# Mutating a nanobody against a pyridoxamine 5'-phosphate oxidase domain protein

The target was Pyridoxamine 5'-phosphate oxidase N-terminal domain-containing protein.

Target sequence: MITQEMKDLINNQLAMVATVDAKGQPNIGPKRSMRLWDDKTFIYNENTDGQTRINIEDNGKIEIAFVDRERLLGYRFVGTAEIQTEGAYYEAAKKWAQGRMGVPKAVGIIHVERIFNLQSGANAGKEINSESN

Starting nanobody, numbered sequentially along the chain: QVQLQESGGGLVQAGGSLRLSCAASGSIKIIFEMGWYRQAPGKEREFVATIEIGGNTNYADSVKGRFTISRDNAKNTVYLQMNSLKPEDTAVYYCAVFAIPRGSNGKGYDYWGQGTQVTVSS

The two are predicted to dock like this:
Amino acid sequence: MITQEMKDLINNQLAMVATVDAKGQPNIGPKRSMRLWDDKTFIYNENTDGQTRINIEDNGKIEIAFVDRERLLGYRFVGTAEIQTEGAYYEAAKKWAQGRMGVPKAVGIIHVERIFNLQSGANAGKEINSESN
Amino acid sequence: QVQLQESGGGLVQAGGSLRLSCAASGSIKIIFEMGWYRQAPGKEREFVATIEIGGNTNYADSVKGRFTISRDNAKNTVYLQMNSLKPEDTAVYYCAVFAIPRGSNGKGYDYWGQGTQVTVSS
Repeated sequence: MITQEMKDLINNQLAMVATVDAKGQPNIGPKRSMRLWDDKTFIYNENTDGQTRINIEDNGKIEIAFVDRERLLGYRFVGTAEIQTEGAYYEAAKKWAQGRMGVPKAVGIIHVERIFNLQSGANAGKEINSESN
Repeated sequence: QVQLQESGGGLVQAGGSLRLSCAASGSIKIIFEMGWYRQAPGKEREFVATIEIGGNTNYADSVKGRFTISRDNAKNTVYLQMNSLKPEDTAVYYCAVFAIPRGSNGKGYDYWGQGTQVTVSS
């Protein structure tokens, strides 16, 4: 389901993360550590107690966008997120932070449900078939 | 290239205060995270504090309530206000940033400063 082109963007572009609070107010901000755990799951290091964490803990709604302006590519991932402060995901977050700036207070885990094309052309804005059986 | 220059270190008596500054210069598109680390002789470098571009912060437990991190985005500068200093705060303090340099096609990197000595005497 997740293509090599998507993996290239995920590995080389800053993730822009959208969440929403209980009153419907959107929040958007970058999470540099956003990366694949597997073909259906992202994790990121939550280094603060900021609005992204607050919103995830409230309702779990999340979208993640990656855009490469030079290649004119983009993808949007829609899913449900949770926060953990222990366990295998959190240990991986701590290990990822070794040698990098930042110390995770928690790990965010995103279960991807839908993927959309953001690049222009005939498929702009269309959902990418997630058929996996 | 992105370069970091720390300043404000020195010798201070226990209970005193210091304010560290770190200015980032060079071909910078944007700085997302800024922070401070420290290394005492014979010990590994340890985290002190970070601040994200939106103002959210994180502190090591050993400095909470005594140190305050802040940033001036117009000057690409991060500050560390250190109050109630203790002899165990003696270390070389390193500035660090996560930034996107110009020409990197949006790819970001960690950059580290050369360090400034802070010495806290009894």

All structures and binding effects described here were predicted by computation, and none was measured in an experiment.

## Phe32 to Glu

Changing Phe32 to Glu in the binder's CDR1 gave a variant that scored above the starting design. The phenylalanine had rested against target Leu14 and Pro30. Glutamate kept Pro30, gave up Leu14 and formed a salt bridge with target Arg32, which lost its bridge to binder Asp110. Binder Glu33 also settled against that arginine, and binder Glu52 gained a hydrogen bond to target Thr48. The new polar contacts apparently outweighed the losses, and the mutation was kept.

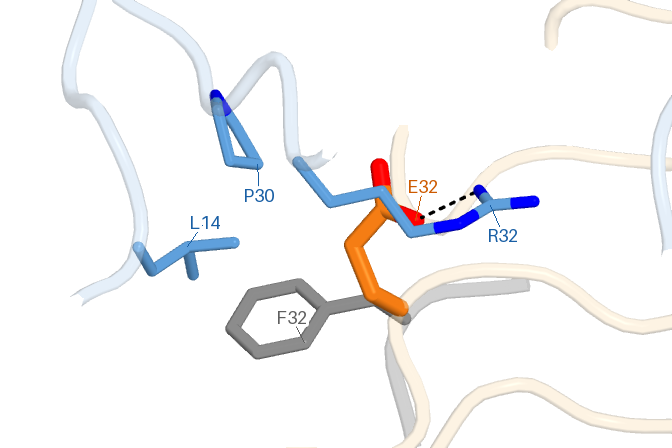
Phe32 to Glu, with the old side chain in gray, the new one in orange, and target Leu14, Pro30 and Arg32 in blue. These views use one predicted model apiece and draw its polar contacts as dashes; some don't hold up in repeat predictions, and the text doesn't count them.

## Gly35 to Asp

Gly35 to Asp, also in CDR1, scored far below the best design so far. Glycine had just grazed target Met101, and aspartate found no stable partner. Binder Glu32 lost its salt bridge, and Glu33 lost contact with target Asn47 and Met101, although Asp110 regained its bridge to target Arg32. A charged group probably fitted poorly so close to the nonpolar methionine.

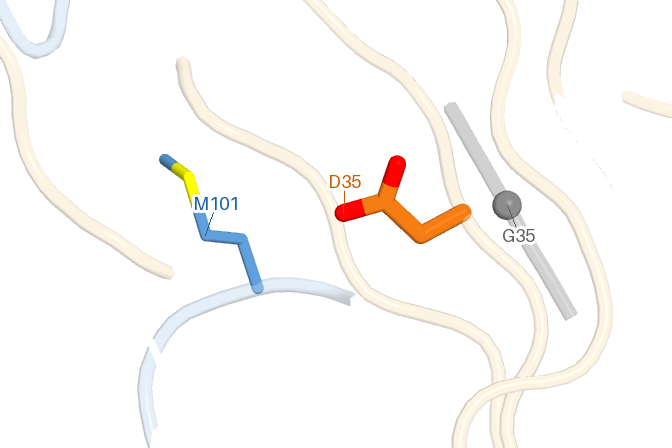
Gly35 to Asp, shown with target Met101.

## Phe98 to Leu

In CDR3, Phe98 to Leu scored far below the best design so far. The ring had reached target Arg32 and Met101, whereas leucine reached only the arginine. Binder Glu32 also came away from target Pro30 and Arg32, and the salt bridge passed back to binder Asp110. In this background, the cost may have come as much from disturbing CDR1 as from losing the ring.

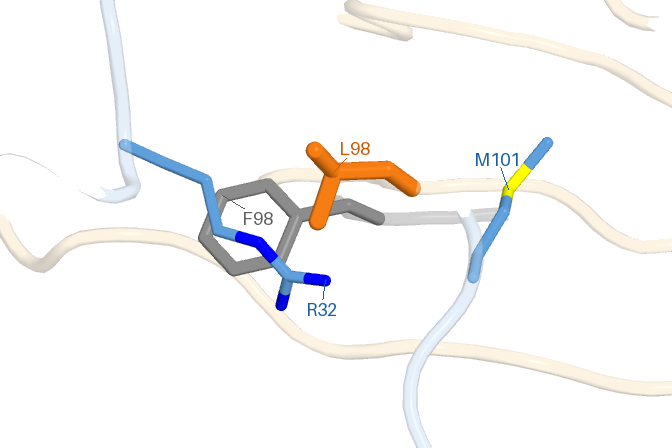
Phe98 to Leu, shown with target Arg32 and Met101.

## Lys29 to Ser, Glu32 to Leu and Glu33 to Met

Together, Lys29 to Ser, Glu32 to Leu and Glu33 to Met scored above the best design so far. Binder position 29 made no lasting contact before or after. Leu32 lay against target Leu14, giving up the glutamate's contacts with Pro30 and Arg32. Met33 stayed on target Met101, without Glu33's salt bridge to target Arg32 or its hydrogen bond to Asn47.

With these CDR1 acids gone, binder Asp110 paired with target Arg32 again. A plausible reading was that CDR1 now matched the nonpolar surface while CDR3 handled the charge, though no single mutation could take the credit. All three were carried forward.

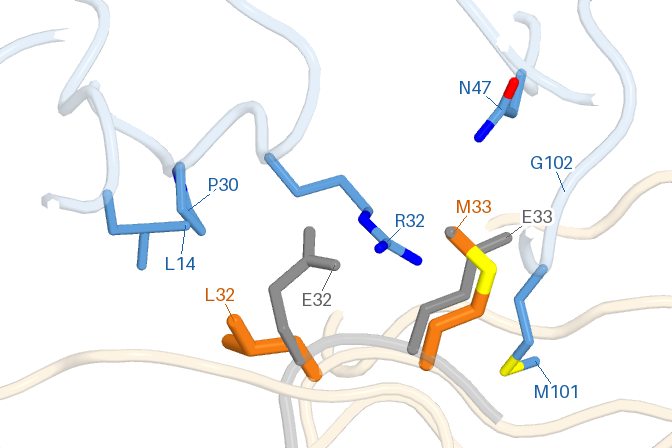
Glu32 to Leu and Glu33 to Met, shown with target Leu14, Pro30, Arg32, Asn47 and Met101.

## Asp110 to Ile

The CDR3 variant Asp110 to Ile scored below the best design so far. Aspartate had bridged to target Arg32, hydrogen-bonded to the backbone of Met101, and leaned on Arg100 and Met101. Isoleucine preserved the packing, but its hydrocarbon side chain could not supply the polar interactions, which likely explained the drop.

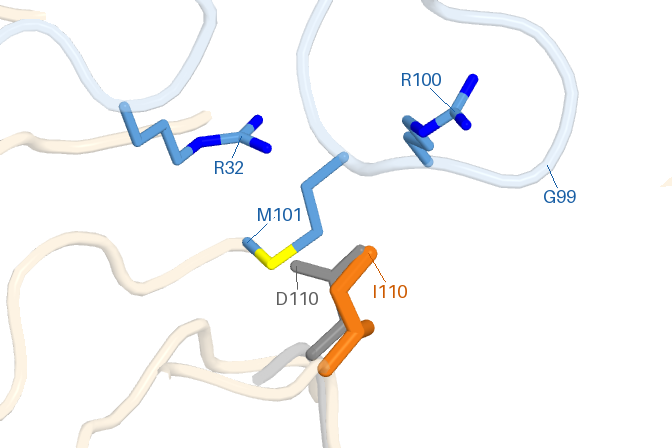
Asp110 to Ile, shown with target Arg32, Gly99, Arg100 and Met101.

## Val97 to Thr, Phe98 to Gly and Asp110 to Ser

Combining Val97 to Thr, Phe98 to Gly and Asp110 to Ser put the score far below the best design so far. The variant could not be placed reliably on the target, so its contacts were unknown. Previously, Val97 had brushed target Met101, while Phe98 and Asp110 had engaged target Arg32. Removing the ring and the charge together may have left that arginine with too little support.

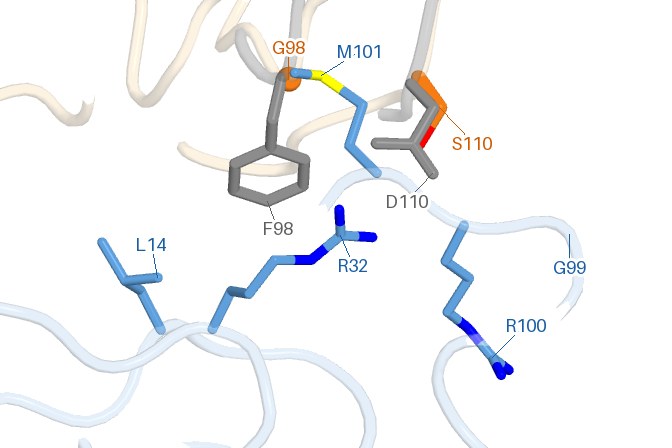
Asp110 to Ser and Phe98 to Gly, laid onto the earlier design's pose, with target Leu14, Arg32, Arg100 and Met101.

## Asp110 to Tyr

Asp110 to Tyr scored far below the best design so far. No dependable binding arrangement emerged. Tyrosine removed the charge that had paired with target Arg32, and its large ring may also have been hard to accommodate beside target Arg100 and Met101.

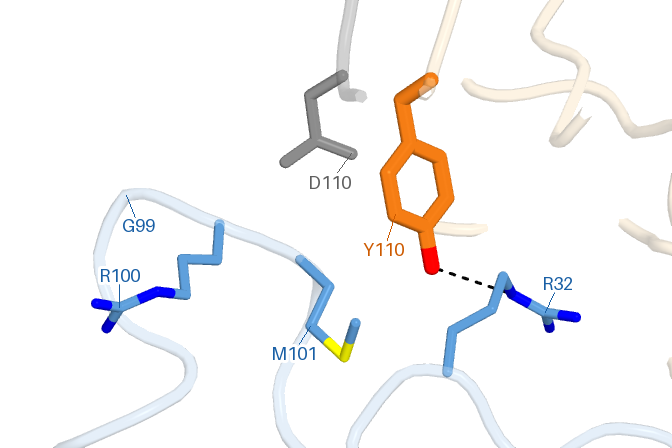
Asp110 to Tyr, shown with target Arg32, Gly99, Arg100 and Met101.

## Asp110 to Ser

On its own, Asp110 to Ser scored far below the best design so far. Serine made only glancing contact with target Met101, and the salt bridge, backbone hydrogen bond and packing all disappeared. Isoleucine had kept the packing and cost less, which suggested that aspartate contributed through its fit as well as its polar bonds.

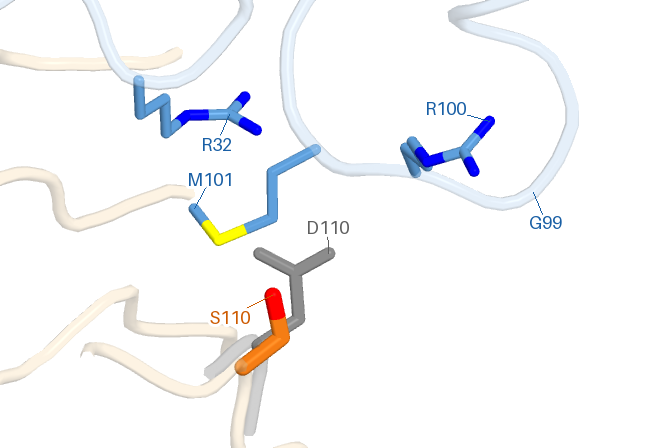
Asp110 to Ser, shown with target Arg32, Gly99, Arg100 and Met101.

## Asn56 to Val, Phe98 to Leu and Lys107 to Arg

A variant carrying Asn56 to Val, Phe98 to Leu and Lys107 to Arg scored far below the best design so far. The mutated sites offered little explanation: Val56 in CDR2 still met target Thr48, Leu98 still met target Arg32, and Arg107 hydrogen-bonded to target Asn12, where lysine had packed.

Binder Asn58, however, lost its hydrogen bond to the backbone of target Val103 and its packing against target Asn47 and Lys105, gaining a hydrogen bond to that lysine instead. This shift may have mattered, but could not be traced to one mutation.

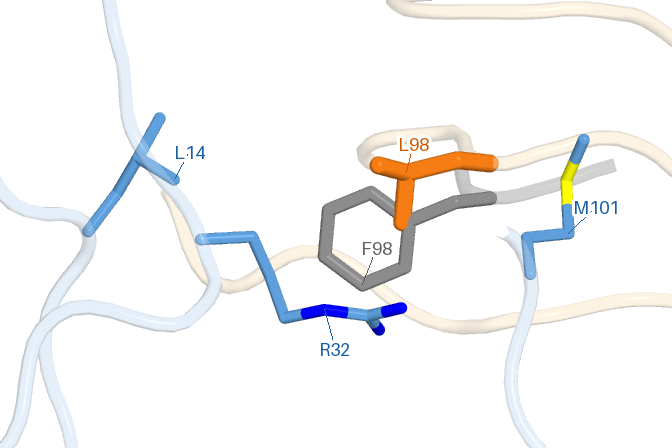
Phe98 to Leu, shown with target Leu14, Arg32 and Met101.

## Leu32 to Phe, Arg102 to Pro and Asn105 to Asp

With Leu32 to Phe, Arg102 to Pro and Asn105 to Asp, the score fell far below the best design so far. The modelled complex was too uncertain to interpret. Binder Asn105 had hydrogen-bonded to target Asp68 and lain against Glu70, so an aspartate there might have been repelled. Binder Arg102 had held no steady contact, but proline could have reshaped CDR3. Neither effect could be separated from the change in CDR1.

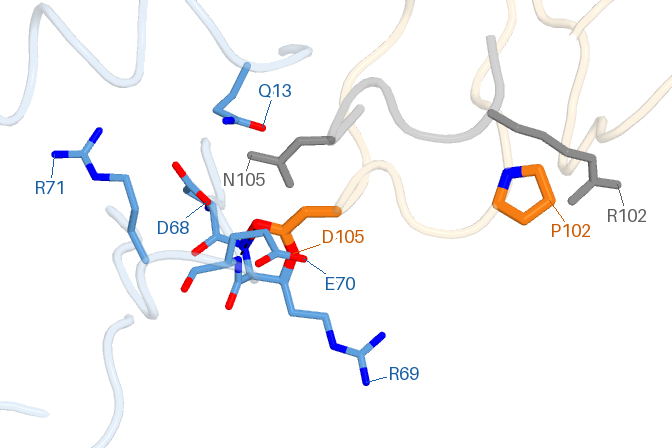
Asn105 to Asp and Arg102 to Pro, shown with target Gln13, Asp68, Glu70 and Arg71.

## Ile100 to Gln

Ile100 to Gln scored about level with the best design so far. Either side chain only skimmed target Leu14, consistent with a peripheral CDR3 position where polarity mattered little. Isoleucine was retained.

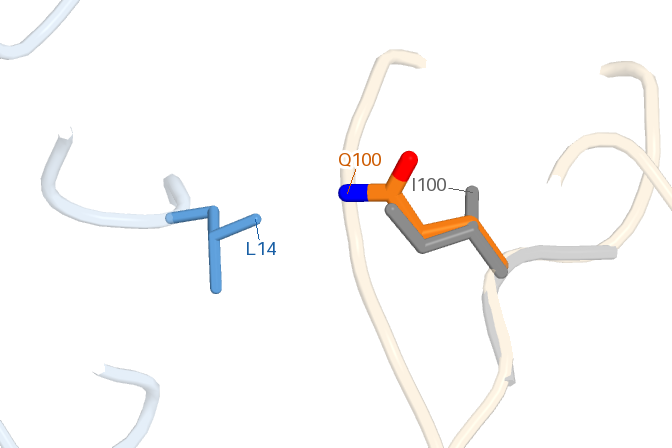
Ile100 to Gln, shown with target Leu14.

## Phe98 to Leu, Asn105 to Arg and Gly106 to Ser

The combination of Phe98 to Leu, Asn105 to Arg and Gly106 to Ser scored above the best design so far. Binder Arg105 replaced the asparagine's hydrogen bonds to target Gln13 and Asp68 with salt bridges to Asp68 and Glu70, despite lying against the like-charged target Arg71. Leu98 stayed on target Arg32, and Ser106 made only slight contact. Elsewhere, binder Leu32 reached target Pro30, Met33 reached target Gly102, and Lys107 hydrogen-bonded to the backbone of target Ile10.

Charge pairing at the acidic patch was an attractive explanation, especially as earlier Leu98 variants had fared badly, but Arg105 was never tested alone. All three mutations were kept.

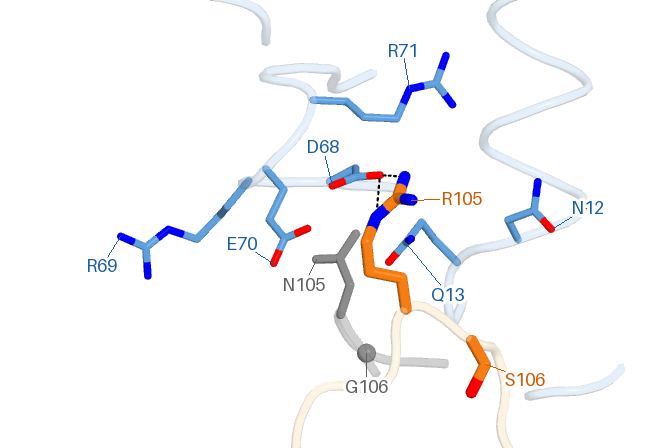
Asn105 to Arg and Gly106 to Ser, shown with target Asn12, Gln13, Asp68, Glu70 and Arg71.

## Leu32 to Thr

Mutating Leu32 to Thr gave a score below the best design so far. Leucine had spanned target Leu14 and Pro30, while threonine scarcely reached the proline. The shorter, more polar side chain probably gave up nonpolar contact without the compensating salt bridge that glutamate had once provided.

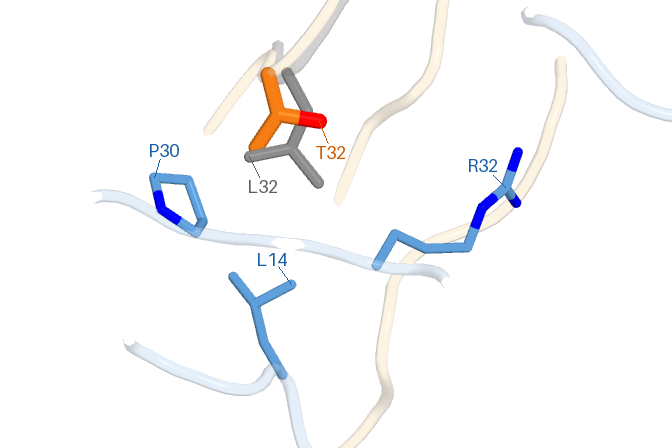
Leu32 to Thr, shown with target Leu14, Pro30 and Arg32.

## Leu32 to Met, Gly35 to Lys and Glu52 to Phe

Leu32 to Met, Gly35 to Lys and Glu52 to Phe together scored far below the best design so far. The binder's position on the target became uncertain. As with aspartate earlier, a charged side chain replacing Gly35 may have been unwelcome near target Met101. Changes to the packing of Leu32 on target Leu14 and Pro30, or of Glu52 on target Thr48, could also have contributed.

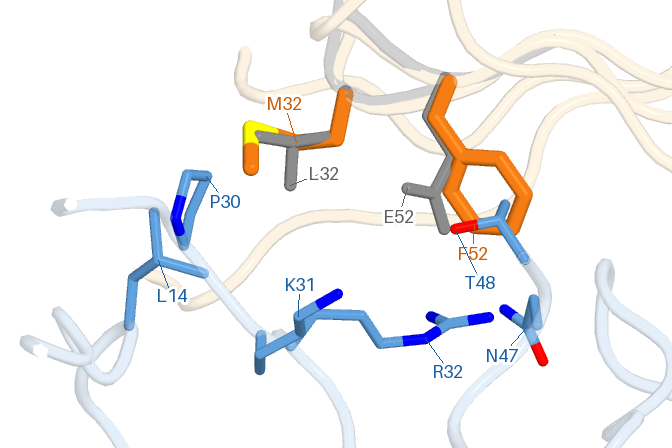
Leu32 to Met and Glu52 to Phe, laid onto the earlier design's pose, with target Leu14, Pro30, Lys31 and Thr48.

## Asn56 to Ala, Lys107 to Tyr and Asp110 to Glu

The variant with Asn56 to Ala, Lys107 to Tyr and Asp110 to Glu scored far below the best design so far. Ala56 still touched target Thr48, and Glu110 reproduced the aspartate's interactions. Tyr107 spread across target Asn11 through Leu14 and Arg32, but lacked lysine's hydrogen bonds to the backbone of target Ile10 and Met34. Binder Met33 also lost target Gly102. Lysine's ammonium group suits backbone carbonyls, so its loss may have mattered, although the contacts did not clearly explain so large a drop.

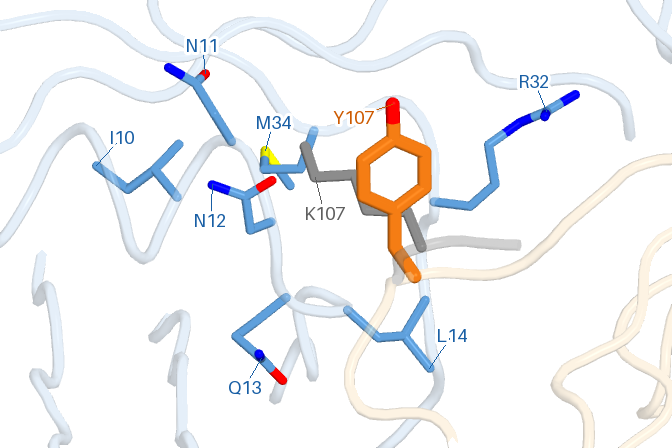
Lys107 to Tyr, shown with target Ile10 through Leu14, Arg32 and Met34.

## The final design and what the predictions favored

The best design overall carried Lys29 to Ser, Phe32 to Leu, Glu33 to Met, Phe98 to Leu, Asn105 to Arg and Gly106 to Ser. It scored far above the starting nanobody, and its interface was predicted with confidence.

Final sequence: QVQLQESGGGLVQAGGSLRLSCAASGSISIILMMGWYRQAPGKEREFVATIEIGGNTNYADSVKGRFTISRDNAKNTVYLQMNSLKPEDTAVYYCAVLAIPRGSRSKGYDYWGQGTQVTVSS

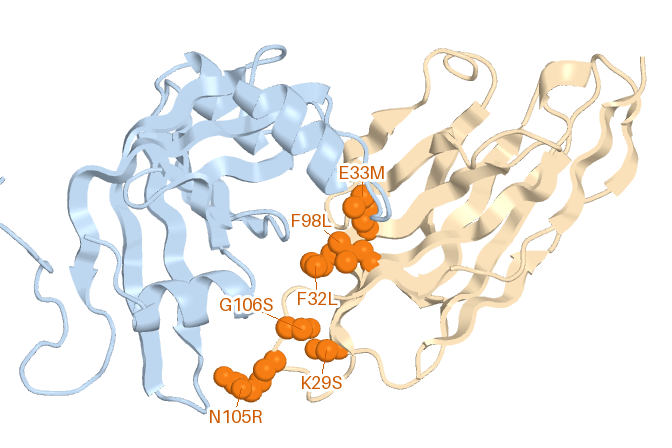
The whole final complex, with the target in pale blue, the binder in pale orange and the side chains that differ from the start as orange spheres.

The predictions favored a binder organized around target Arg32 and Met101. Binder Asp110 engaged both, and every single replacement tried there scored lower. In CDR1, the favored combination was nonpolar, with Leu32 on target Leu14 and Pro30 and Met33 on target Met101. Binder position 98 supplied a hydrophobic side chain against target Arg32, though leucine was part of an improvement only alongside Arg105 and Ser106.

Around this core, the favored design placed Arg105 against target Asp68 and Glu70, and used Lys107, Asn58 and framework Tyr37 to hydrogen-bond to the target backbone. Framework Phe47 covered target Val103. On the binder, the predictions argued against replacing Gly35 with a charged residue, shortening Leu32 to threonine or removing the acid at position 110. Less certainly, because the mutations came in groups, they also disfavored an acid at position 105 and the replacement of Lys107.